Nanobody mutations against a TIGR01244 family phosphatase

The target is a TIGR01244 family phosphatase from Rhodobacterales, or possibly one domain of it: MPMQVHKVTEKFTISGQISASDVPLIKASGFKTIMCNRPDGEEFGQPTAAIIKKAAEDHEMKFFYLPLGRSAITNELLEGFRDVVNGDHGSVFAYCRSGSRCGMLWNASQN

Starting nanobody, numbered sequentially along the chain: EVQLVESGGGVVQPGGSLRLSCVASRISISFLETAWYRQTPGNQRDWLATIDIFGKRNYADSVKGRFTVSRDNAKNTVYLQMNSLRPEDTALYYCRDDFWGYWGQGTLVTVSS

All structures and changes in binding described here are computed predictions, and none has been measured.

1. What does L32->V/I53->L do to the starting nanobody? Prediction: The model rates it much less likely to bind. Originally, I53 in CDR2 rests against target I14, G99 and S100, while L32 in CDR1 grazes target S100 and M104. Both mutations keep the side chains hydrophobic, yet the variant cannot be placed reliably, which suggests that shape matters. The start remains the working design.

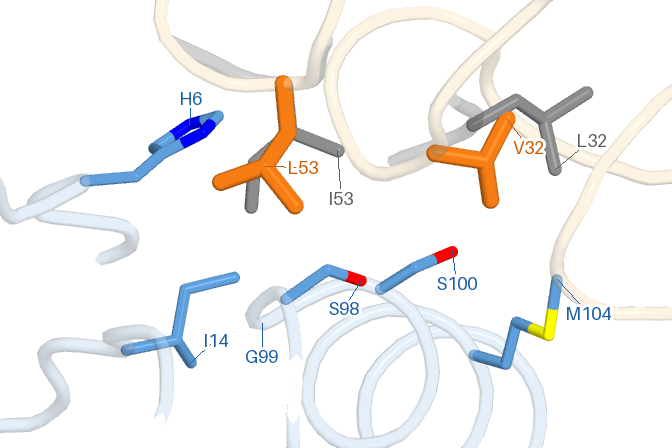
L32->V/I53->L is laid onto the earlier pose, with old side chains gray, new ones orange and target residues, including I14, S100 and M104, blue. Throughout, dashed lines are the polar contacts of just the one model drawn; the description keeps to bonds found in a majority of the models.

2. How does I53->V/F54->I fare? Prediction: Binding becomes less likely. The ring of binder F54 lies against target Q4, V5 and S15, and isoleucine may be a poor substitute for that flat surface. With both CDR2 residues shrinking and the new pose uncertain, neither can be singled out.

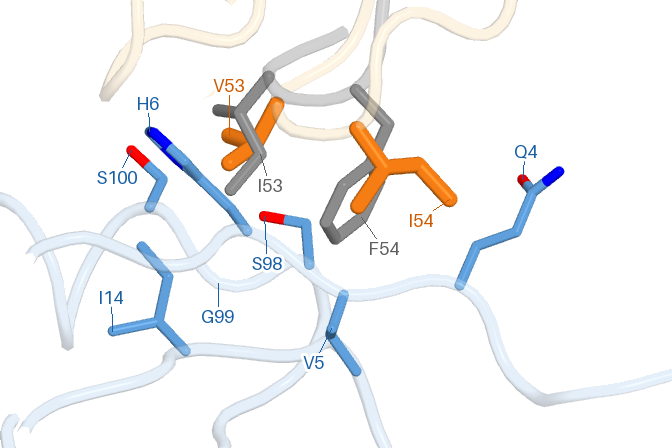
I53->V/F54->I is shown with target Q4, V5, I14 and S100.

3. What follows from E33->L/I53->F? Prediction: This design is far less likely to bind, by the model. Leucine cannot form the salt bridge that binder E33 in CDR1 makes with target R97, and phenylalanine may crowd the target's G99 and S100. There is no dependable pose to confirm either idea.

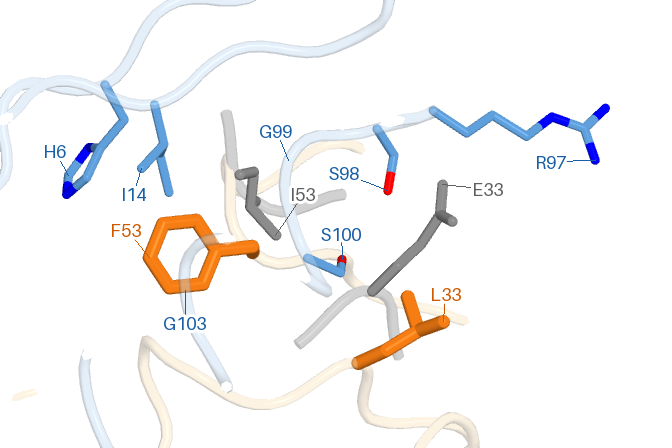
E33->L/I53->F appears beside target R97, G99 and S100.

4. What about F31->W/I53->Q? Prediction: The modelled chance of binding falls steeply. Binder F31 in CDR1 nestles among target H6, V8, I14, G103, W106 and N107, and its backbone hydrogen-bonds to target S100. Tryptophan may be too large there, while glutamine brings a polar group toward hydrophobic target I14. The variant's placement is uncertain.

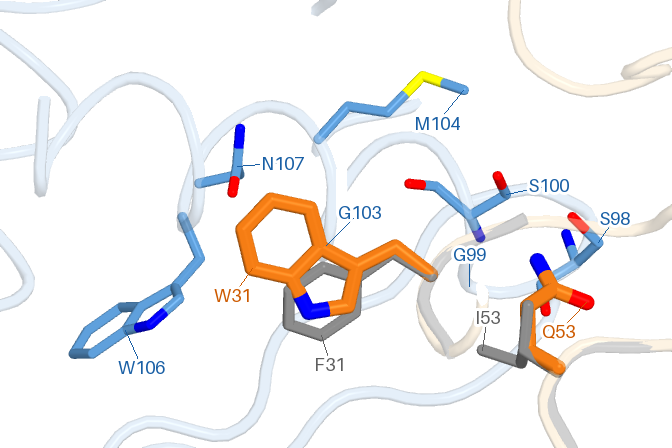
F31->W/I53->Q is overlaid on the earlier pose near target S100, W106 and N107.

5. How does S30->Y/I53->L compare? Prediction: It is less likely to bind than the working design. Binder S30 in CDR1 only brushes target H6, and the model finds no trustworthy arrangement for the variant. I53->L now appears in two setbacks, so leucine's different branching may fit poorly, though it is never tested alone.

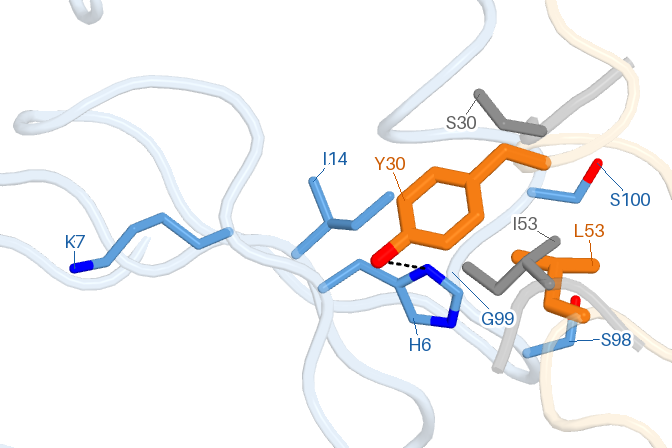
S30->Y/I53->L is drawn with target H6, I14 and S100.

6. What happens with L32->F/F54->Y? Prediction: Binding is much less likely, by the model. A ring replaces a leucine that scarcely reaches the target, and a hydroxyl is added to the ring beside target Q4, V5 and S15. Either could strain the fit, but no reliable contacts emerge to explain the loss.

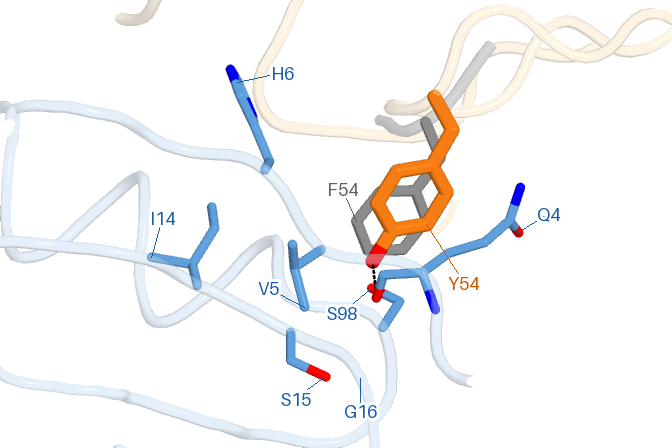
F54->Y is shown among target Q4, V5, H6 and S15.

7. Where does S30->E/I53->V lead? Prediction: The nanobody is more likely to bind, and this becomes the working design. Binder E30 hydrogen-bonds to target H6, which serine hardly reached. V53 keeps target S100 and trades I14 and G99 for H6. Elsewhere, binder F54 gains target S98, and binder R26 loses its backbone hydrogen bond to target N107. Glutamate's reach plausibly helps, although the two mutations are not separated.

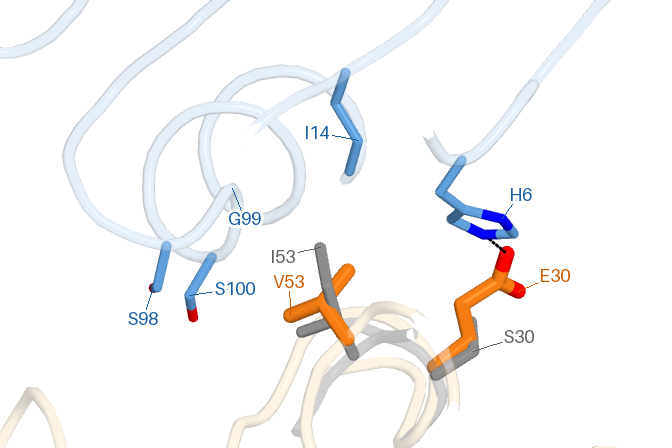
S30->E/I53->V appears with target H6, S98 and S100.

8. What is the effect of S28->T/L32->T? Prediction: The model finds binding far less likely. Binder S28 in CDR1 only skims target N107, and L32 is similarly peripheral, so the old contacts do not explain the drop. Two beta-branched threonines might distort the loop, but the new pose is too uncertain to tell.

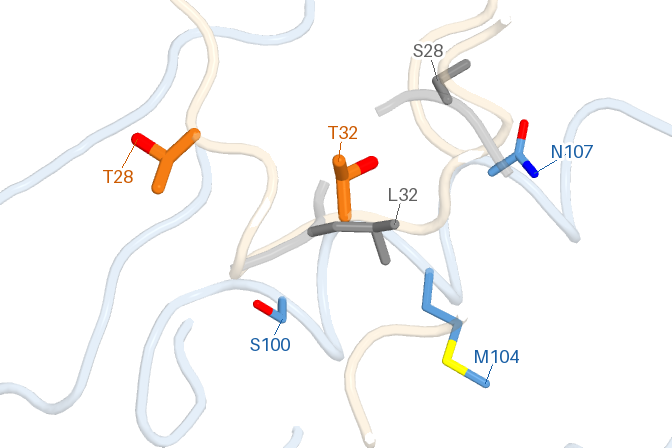
S28->T/L32->T is drawn near target S100, M104 and N107.

9. And I27->V/F54->R? Prediction: This pair is much less likely to bind. Valine shortens binder I27, a CDR1 residue leaning on target M104 and N107. Arginine puts a flexible, charged chain where binder F54 covers target Q4, V5, H6, S15 and S98. No convincing pose results, perhaps because that broad ring contact is gone.

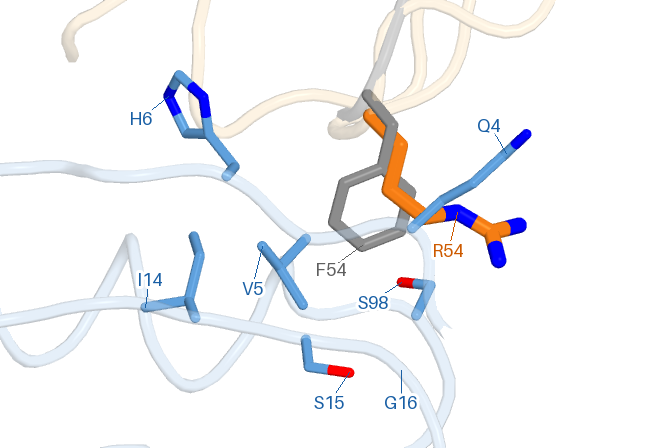
F54->R is shown with target Q4, V5, H6, S15 and S98.

10. How does S28->P/D98->E turn out? Prediction: Binding is more likely, by the model, and both mutations join the working design. Binder P28 settles against target N107, while binder I27 gives up its close contacts with target M104 and N107. Proline may steady CDR1 in a useful shape. Binder position 98 in CDR3 has no lasting target contact before or after, though an indirect contribution is possible.

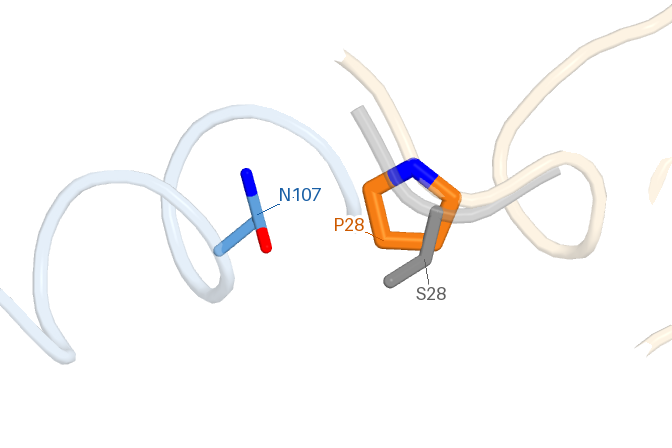
S28->P is shown beside target N107.

11. What comes of E30->Y/F99->Y? Prediction: The design is less likely to bind. Binder Y30 touches target H6 without glutamate's hydrogen bond. In CDR3, Y99 retains phenylalanine's contacts with target R70 and R101 and adds hydrogen bonds to target R101 and the G69 backbone. Binder I27 regains its contacts, but P28 loses target N107 and V53 loses target H6. The losses apparently outweigh the added bonds.

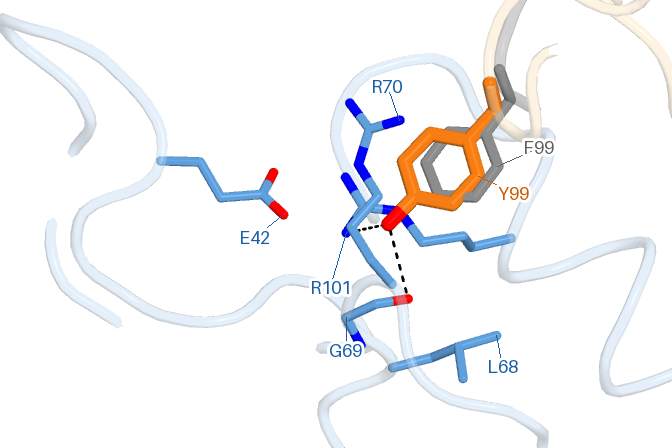
F99->Y appears with target G69, R70 and R101.

12. What does I27->S/L32->F change? Prediction: The modelled likelihood of binding goes down. Binder I27 only grazes target N107 by now, and serine holds no consistent contact. F32 meets target M104 more fully than leucine does, but binder V53 loses target H6. Extra bulk at position 32 may shift its neighbours, or the loop may miss its isoleucine.

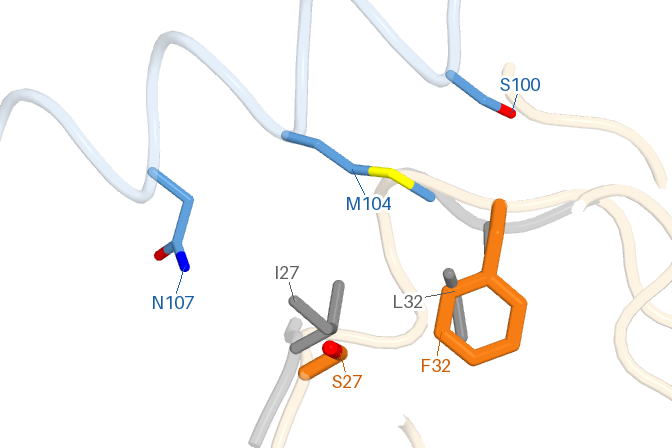
I27->S/L32->F is drawn with target S100, M104 and N107.

13. How does the nanobody respond to F54->N/F99->M? Prediction: It becomes far less likely to bind. Binder F54 spans target Q4, V5, H6, S15, G16 and S98, whereas asparagine reaches only Q4. Binder M99 keeps target R101 and gains M104, but loses both the packing and the backbone hydrogen bond with R70. Binder F31 also parts from target H6. Removing the two rings probably leaves too much surface uncovered.

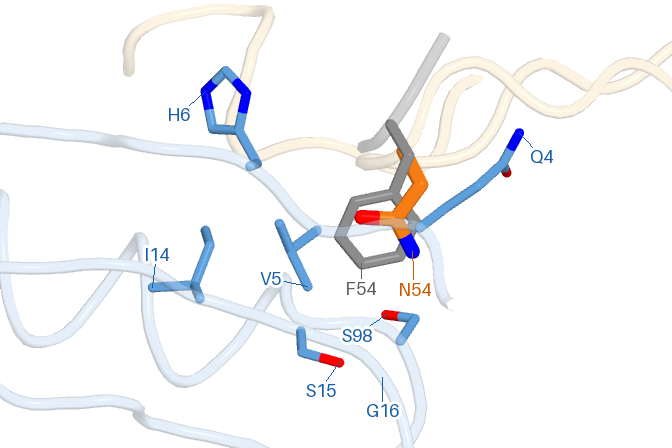
F54->N is shown among target Q4, V5, H6, S15 and G16.

14. What if the mutations are E30->R/F54->T? Prediction: Binding is much less likely, by the model. Binder R30 lies against target H6 without the hydrogen bond, and the small T54 retains only target Q4 and V5. Binder V53 gains a backbone hydrogen bond to target H6 and contact with G99, which seems insufficient compensation.

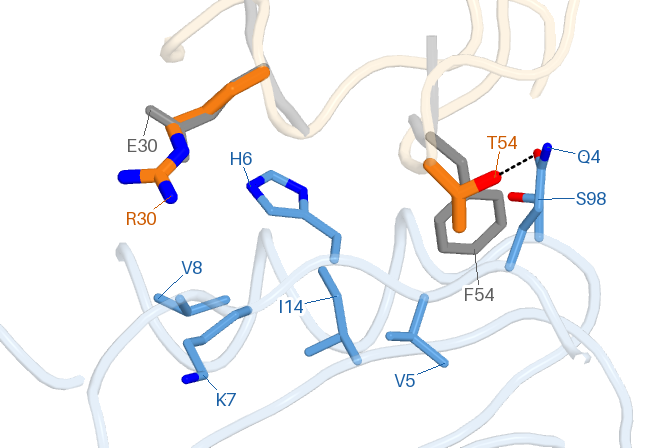
E30->R/F54->T appears beside target Q4, V5 and H6.

15. What does W100->Q/G101->R bring? Prediction: This design is more likely to bind and becomes the working design. In CDR3, binder W100 presses against target R70 and M104, which glutamine only brushes, and binder F99 now picks up M104. The new binder R101 sits near target R70, where glycine made no regular contact. Like charges normally repel, so the contacts explain the gain poorly, although removing tryptophan may give F99 room.

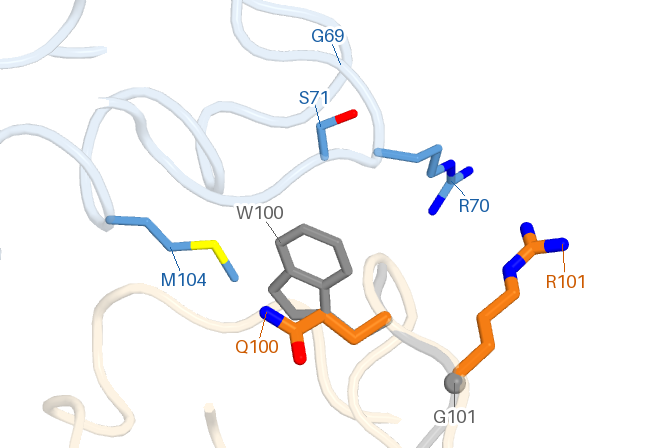
W100->Q/G101->R is drawn with target R70, S71 and M104.

16. What results from F31->L/F54->R? Prediction: The model judges binding far less likely and cannot settle on a pose. Leucine probably fills less of the space around target V8, I14 and W106, while arginine again removes the ring beside target Q4 to H6. Neither mutation is kept.

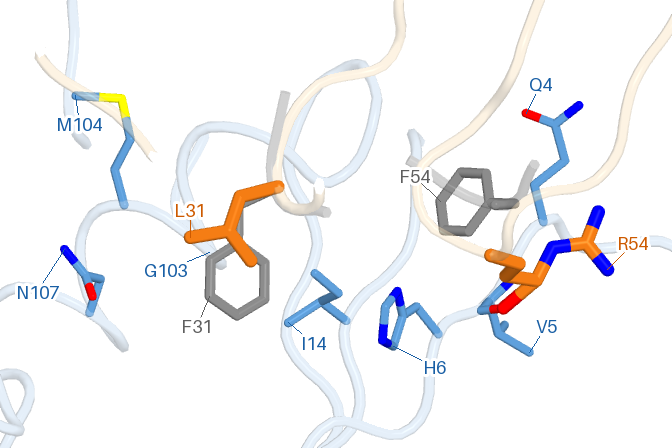
F31->L/F54->R is shown with target Q4, H6, I14 and N107.

The best overall is design 15, which the model rates far more likely to bind than the start. It carries S28->P/S30->E/I53->V/D98->E/W100->Q/G101->R, and its interface is predicted with confidence.

Final sequence: EVQLVESGGGVVQPGGSLRLSCVASRIPIEFLETAWYRQTPGNQRDWLATIDVFGKRNYADSVKGRFTVSRDNAKNTVYLQMNSLRPEDTALYYCRDEFQRYWGQGTLVTVSS

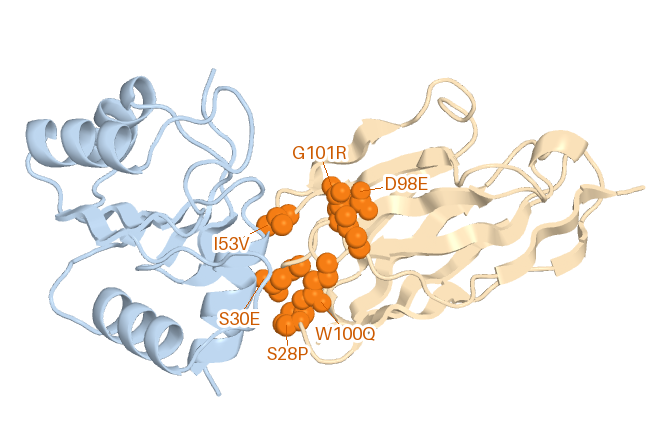
The whole final complex shows the target in pale blue, the binder in pale orange and side chains that differ from the start as orange spheres.

What does this target want from a binder? The predictions favor three phenylalanines: binder F31 among target V8, I14 and W106, F54 across target Q4 to H6 and S15, and F99 against target R70, R101 and M104. Around them, they favor glutamates at binder positions 30 and 33, for a hydrogen bond to target H6 and a salt bridge with target R97. The preferred binder also has a compact V53 near target S100, P28 against target N107, and E98, Q100 and R101 in CDR3.

The predictions argue most consistently against replacing binder F54, since every design that does so fares worse, even with tyrosine. They also disfavor designs that alter F31 or the lightly contacting L32, or put leucine, phenylalanine or glutamine at position 53. Because all mutations come in pairs, each single-position preference remains an inference.